Substitutions in a Minibinder Against a Bacterial HPt Domain

The surface covered by the binder was a mostly helical face of a bacterial HPt domain-containing protein. Several arginines stood at one end, a leucine and a phenylalanine lay beside them, and the site continued across a helix bearing histidine, lysine, glycine and amide side chains to a loop with another arginine. All structures and effects on binding described here were predicted by computation, and none was measured in an experiment.

Target sequence: MTIRECYDAMGGNYADVEGRLRTEERIKKFVLRVLNDSSYELLCKSIEDRNMPEAFRAAHTIKGICQNLSLDRLYESSNNLAELLRNKEDYSADLEPVLEKVKEDYQVTIDCIKQLD

Starting binder sequence: MSEEEKDIQKRLENLEKQIEELSKKLEKDEMEPDDLENKLNKIILELMAAVEDAPPSFAYAVLPLLIKVIILLYKFLIKIIKKKKKKKKKKKQ

Folding the sequences together gives this model.
């Protein structure tokens, strides 16, 4: 799978990230680093532990990565979750549908990145 | 000027506009600190790409932008510290 095909499959904006990073080599380098980022794991663990401030920080970090790399699909879901968690101290079950969307989008994103040549 | 040098000049000019816009939003308190952080990181990434592509003769244009980013980062960190102090005060009440 080419980097452009990968961006299409994961719902990203290749033209936008190319405007910023300029080369496929540079874009590939940063996109591959997503596979080693621990923010998703931290997000899931933080919600299990009801540590809502940590969950916000993790969701916000995922959102930031998506902004940097123009991963628009995962950006939308992680932004929705981050805004829901902003300034929250307590768990609310209302977050669960929003969290499920992030998990779905994250899995699509990771699966696409793993298929890069 | 070559086409590549014209491209780099345009990229640096666009970065300067982005830095100034973000600086104004920081000064006016118009954006959440976390959102400011993400936009600053995006600017840093784009600046890094431009620096990697720029020939050494562009130091005259690159160095001022690096300094502006450092100053903006410093102002952002101060705003974060002040916001944490406000939250601490509210929890005591």

The binder was a helical protein of 93 residues. Its second helix ran across the site, from D34 near target H60 and R86, through L45 against target L21 and F30, to E52 and D53 beside target R26. Its first helix reached target R22. Each trial made one substitution in the working design, meaning the best design so far, and was judged against it.

The first trial changed N to L at position 38, which was predicted to be advantageous. In the binder's second helix, N38 had formed hydrogen bonds with target H60 and Q67. Leucine gave these up and rested against target H60, K63 and G64. Because glycine has no side chain, it leaves room on a helix surface, and filling that room with a nonpolar group was probably worth more than the hydrogen bonds. L38 entered the working design.

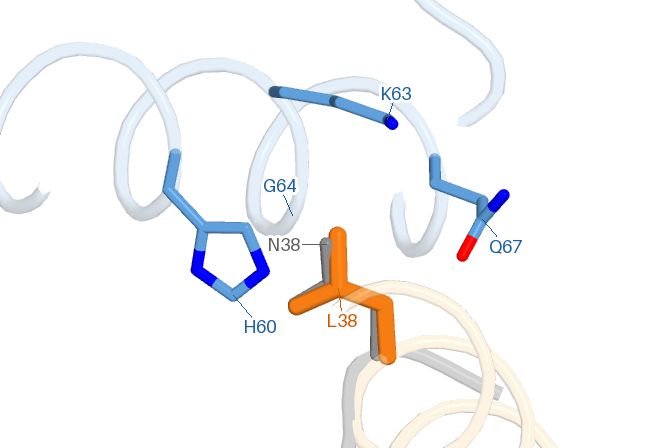
N to L at binder position 38, with the old side chain in gray, the new one in orange, and target H60, K63, G64 and Q67 in blue. The close-ups each come from a single predicted structure, whose polar contacts are dashed; the text follows the consensus of the predictions, so the two can differ.

In the second trial, I to V at position 43 was computed to be favorable. This position also lay in the second helix, but neither residue made lasting contact with the target. Valine is one carbon smaller and may have suited the binder's internal packing, although the interface contacts did not explain the gain. V43 was carried forward with L38.

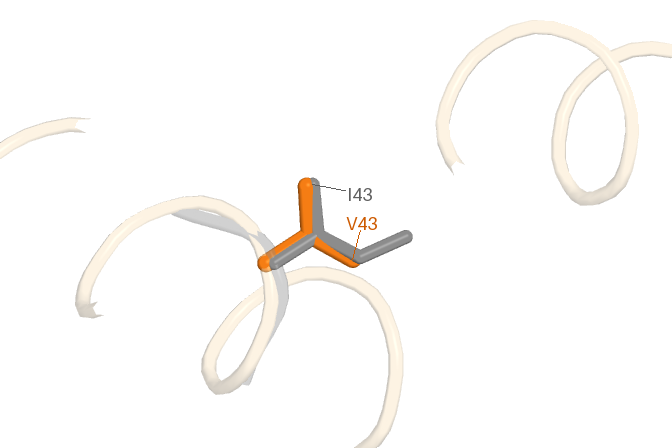
I to V at binder position 43, with no target residue near enough to be drawn.

The third trial, E to Q at position 46, was predicted to be damaging. Both side chains leaned from the second helix against target R20. Elsewhere, binder M48 gained contact with target F30, while binder E32 lost contact with target R86. Glutamine has nearly the shape of glutamate but no charge, so the result suggested that a negative charge near R20 was useful even without a salt bridge. E46 was retained.

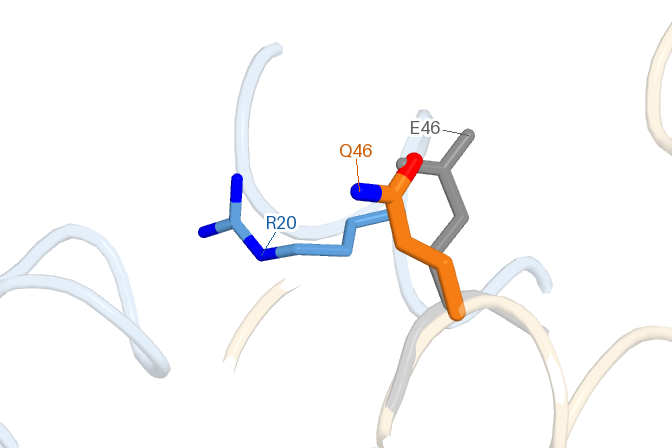
E to Q at binder position 46, beside target R20.

Changing K to P at position 42 in the fourth trial was computed to be unfavorable. K42 had lain against target R20 and Q67, despite sharing the arginine's positive charge. Proline removed that repulsion but touched only R20, and contacts disappeared between binder D34 and target F56 and between binder L45 and target L21. Proline cannot donate a backbone hydrogen bond, so it may have distorted the middle of the main binding helix. The lysine stayed.

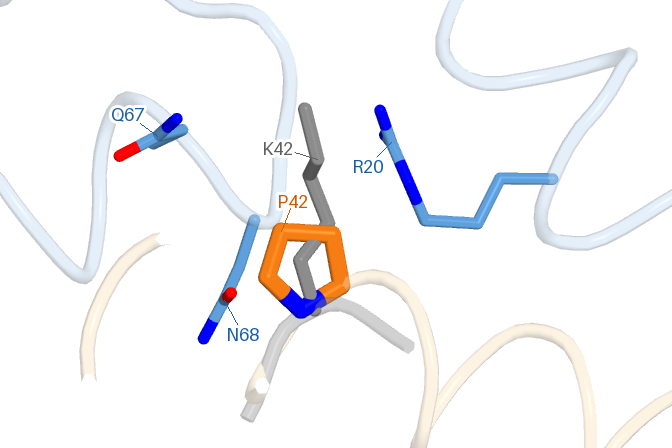
K to P at binder position 42, with target R20, Q67 and N68.

The fifth trial changed D to Y at position 7 and was predicted to be severely damaging. From the first helix, D7 had formed a salt bridge with target R22. Tyrosine lay against the same arginine and made a hydrogen bond to it, but these neutral contacts apparently could not replace the attraction between opposite charges. The working design kept D7.

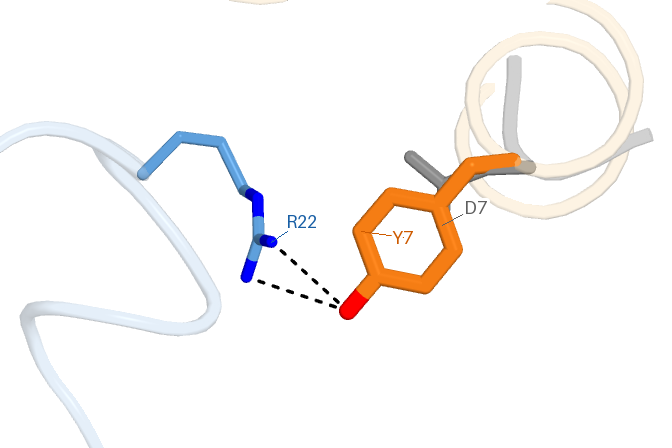
D to Y at binder position 7, beside target R22.

In the sixth trial, L to N at position 38 was computed to be unfavorable. The restored asparagine made a hydrogen bond to target H60 and touched G64, but lacked leucine's contact with K63. Binder K42 also exchanged its contact with target Q67 for a backbone hydrogen bond with target N68. Nonpolar packing still seemed the better fit with V43 present, and L38 remained.

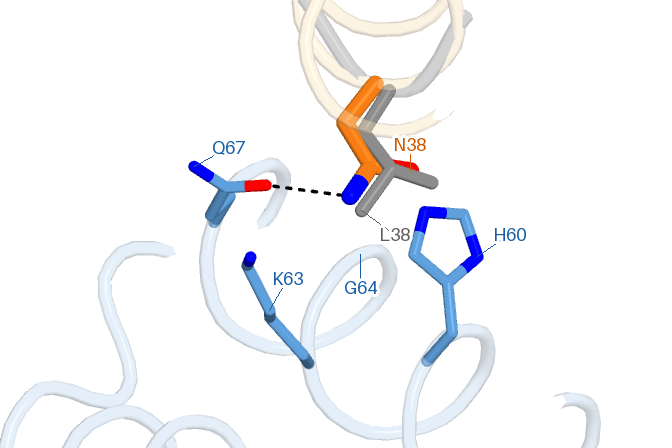
L to N at binder position 38, with target H60, K63, G64 and Q67.

The seventh trial, E to Q at position 52, was predicted to be tolerated, with little change either way. E52, late in the second helix, had formed a salt bridge with target R26, and glutamine kept a hydrogen bond to that residue. Binder D53 also paired with R26, which may explain why one charge could be spared. With no clear gain, the substitution was not adopted.

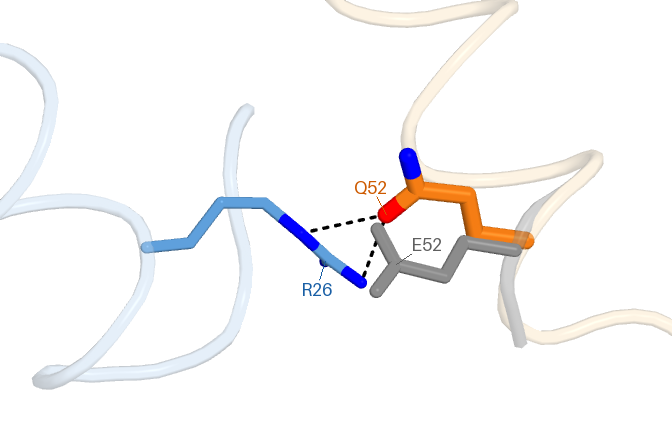
E to Q at binder position 52, beside target R26.

The eighth trial changed Q to L at position 9, and the result was computed to be favorable. Neither residue at this first-helix position touched the target consistently. Elsewhere, binder D35 gained a hydrogen bond to target H60 and binder K42 came against target N68, while binder D34 lost its contact with target F56 and its backbone hydrogen bond with H60. The benefit was presumably indirect, perhaps through better packing of the binder's helices. L9 joined L38 and V43 in the working design.

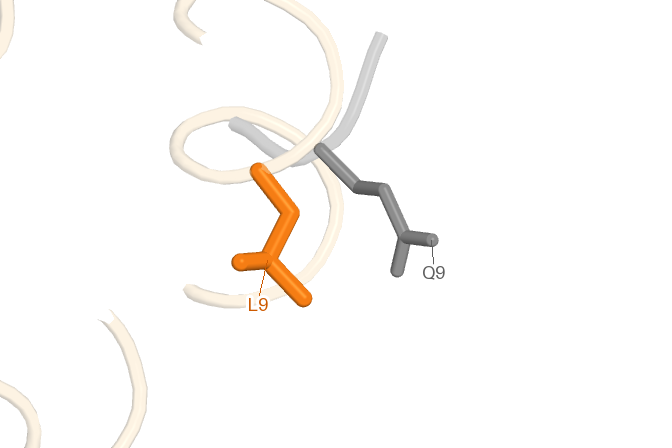
Q to L at binder position 9, with no target residue near enough to be drawn.

In the ninth trial, D to S at position 34 was predicted to be damaging. Near the start of the second helix, D34 had rested on target H60 and formed a salt bridge with target R86. Serine kept the H60 contact and added a backbone hydrogen bond there, but offered R86 only a neutral hydrogen bond. The contacts of binder E32, D35 and K42 with target R86, H60 and N68, respectively, were also lost. The missing charge was a likely cause, and D34 was kept.

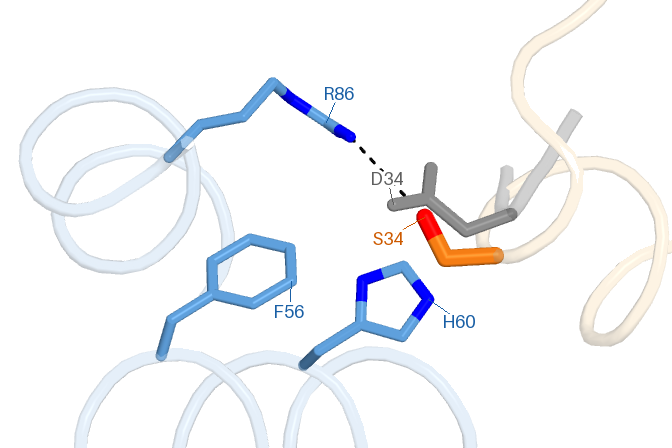
D to S at binder position 34, with target F56, H60 and R86.

The substitution of the tenth trial, D to E at position 7, was predicted to be tolerated, leaving the outcome about the same. Glutamate preserved the salt bridge with target R22, although binder K42 lost contact with target N68. Set beside the tyrosine result, this suggested that negative charge mattered more here than exact length. The working design was unchanged.

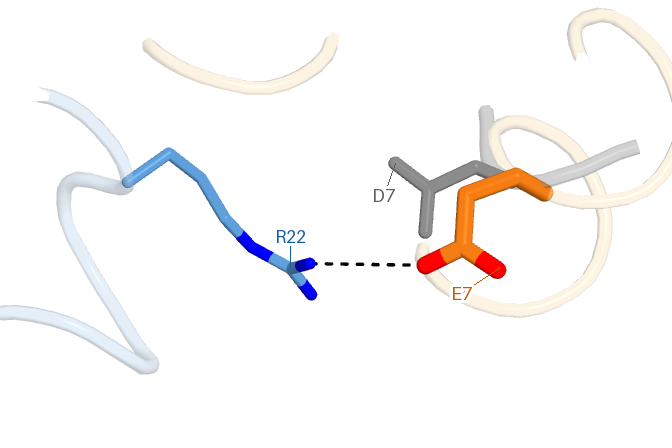
D to E at binder position 7, beside target R22.

The eleventh trial changed L to K at position 45, which was computed to be strongly unfavorable. From the middle of the second helix, L45 had nestled against target L21, F30 and N68. The variant could not be placed reliably on the target, so its contacts were unknown. Lysine would probably have brought a positive charge into a largely nonpolar patch flanked by arginines, with little to repay the loss of its surrounding water. L45 was retained.

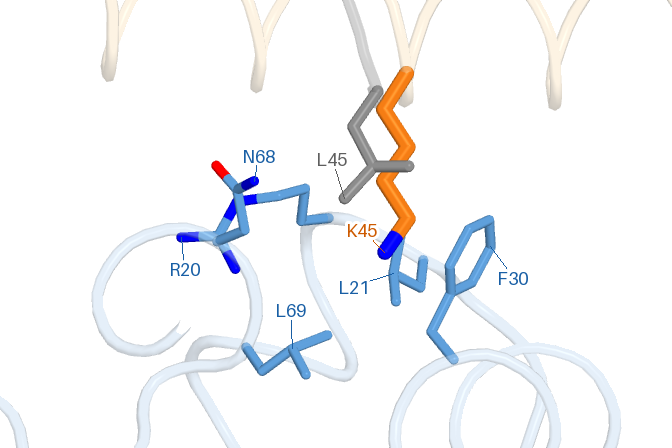
L to K at binder position 45, overlaid on the earlier design's pose, with target R20, L21, F30, N68 and L69.

In the twelfth trial, R to P at position 11 was predicted to be highly damaging. R11 had lain against target R22, close to the like charges of both R22 and R26. Proline only grazed R22, and the salt bridge from binder D7 to that arginine disappeared. New contacts, including one between binder D53 and R22, did not compensate. Proline probably disturbed the first helix, at a cost greater than any relief of repulsion. R11 stayed.

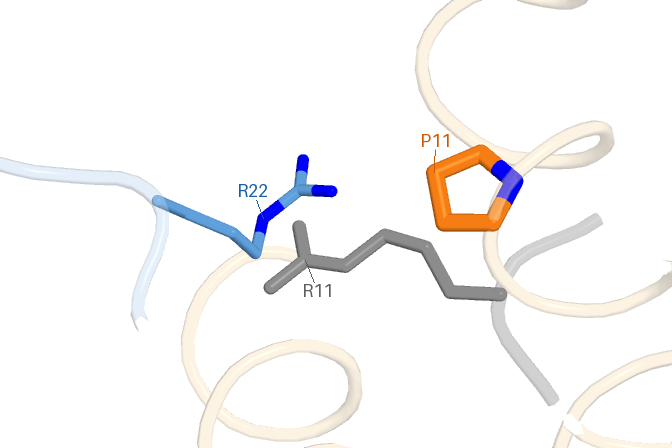
R to P at binder position 11, beside target R22.

The thirteenth trial, D to Q at position 34, was computed to be unfavorable. Glutamine touched target H60 and made a backbone hydrogen bond with it, but no longer engaged target R86. The neighboring contacts lost with serine were lost again. A longer neutral side chain thus also fell short of aspartate, supporting a role for the charge, and D34 remained.

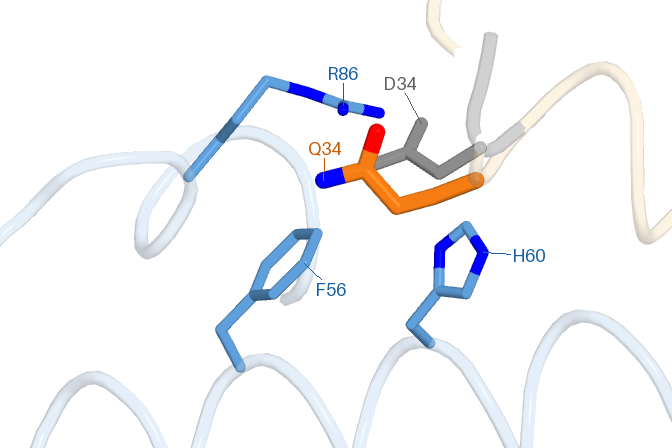
D to Q at binder position 34, with target F56, H60 and R86.

Changing D to H at position 34 in the fourteenth trial was predicted to be severely damaging. Histidine lay against target F56 and H60 and formed the backbone hydrogen bond with H60, yet the R86 salt bridge and the same neighboring contacts were gone. Loss of the acid fitted all three replacements. The bulky ring may have added a penalty, but the contacts did not show why this decline was larger. The substitution was discarded.

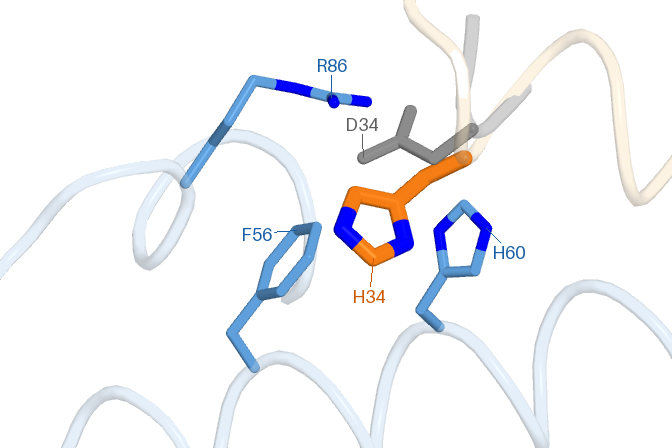
D to H at binder position 34, with target F56, H60 and R86.

The fifteenth trial changed E to A at position 46 and was computed to be strongly unfavorable. Alanine still touched target R20, while binder D35 lost its hydrogen bond to target H60 amid other shifts. Glutamine had removed only the charge, whereas alanine also removed most of the side chain. The larger decline suggested that both charge and reach counted beside R20, and E46 was kept.

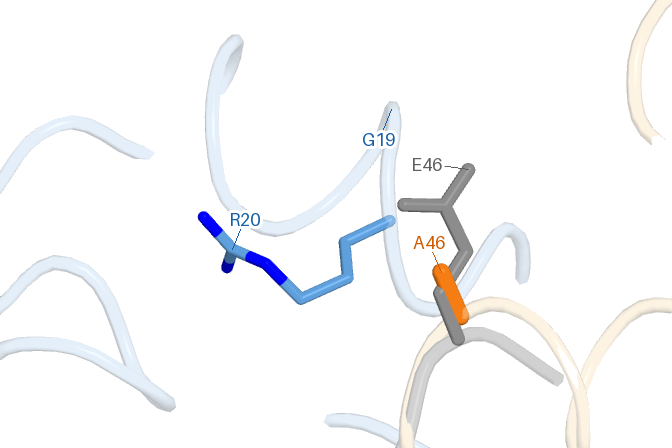
E to A at binder position 46, with target G19 and R20.

In the sixteenth trial, A to W at position 49 was predicted to be highly damaging. A49, in the second helix, had sat directly against target R26. No dependable bound arrangement emerged for the tryptophan variant. Where a methyl group already reaches the target there may be little spare room, and the large indole ring plausibly kept the helix from seating. The alanine stayed.

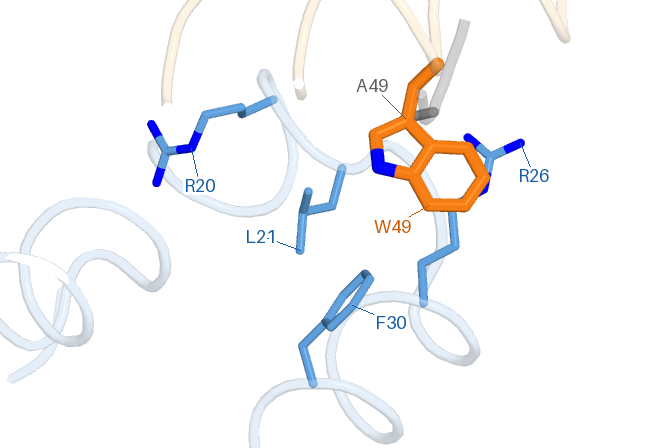
A to W at binder position 49, overlaid on the earlier design's pose, with target R20, L21, R26 and F30.

The seventeenth trial changed L to N at position 38, now with L9 present, and was computed to be unfavorable. Asparagine made hydrogen bonds to target H60 and Q67 and touched G64, but gave up leucine's packing against H60 and K63. Binder K42 again traded its contact with target Q67 for a backbone hydrogen bond with target N68. Added hydrogen bonds once more appeared a poor exchange for nonpolar fit, and L38 was retained.

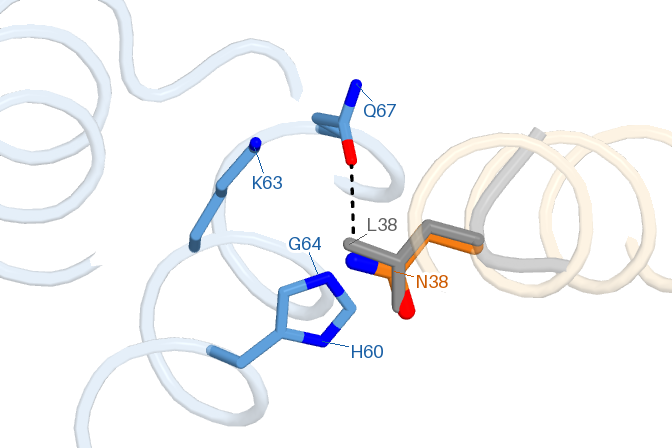
L to N at binder position 38, with target H60, K63, G64 and Q67.

The best design overall came from the eighth trial and carried N to L at position 38, I to V at position 43 and Q to L at position 9. It was computed to be far more favorable than the starting design, and its interface was predicted with confidence.

Final binder sequence: MSEEEKDILKRLENLEKQIEELSKKLEKDEMEPDDLELKLNKVILELMAAVEDAPPSFAYAVLPLLIKVIILLYKFLIKIIKKKKKKKKKKKQ

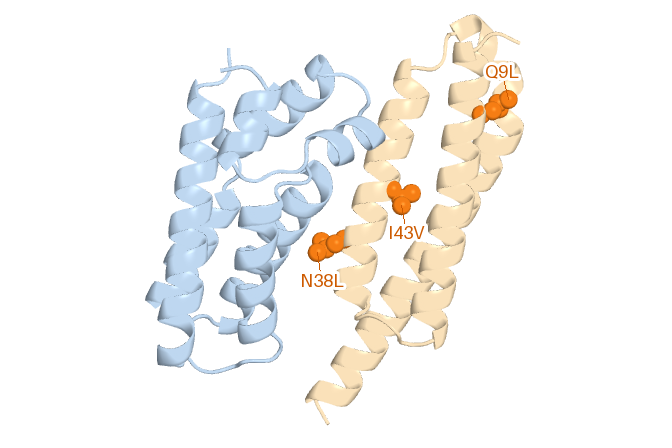
The final complex, with the target in pale blue, the binder in pale orange and the side chains that differ from the start as orange spheres.

The predictions favored a binding helix with a nonpolar center: leucine at position 38 over target H60, K63 and G64, leucine at 45 against target L21 and F30, and a small residue at 49 beside target R26. Around that center they favored acids facing the target's arginines, with aspartate or glutamate at 7 for R22, aspartate at 34 for R86 and glutamate at 46 for R20. Binder D35 and D53 also formed salt bridges but were never varied, while position 52 accepted a neutral amide. Away from the interface, L9 and V43 were preferred. The changes to avoid, by these predictions, were loss of the acids at 7, 34 and 46, asparagine at 38, a positive charge at 45, bulk at 49, and proline within the contacting helices, even where it removed a like charge.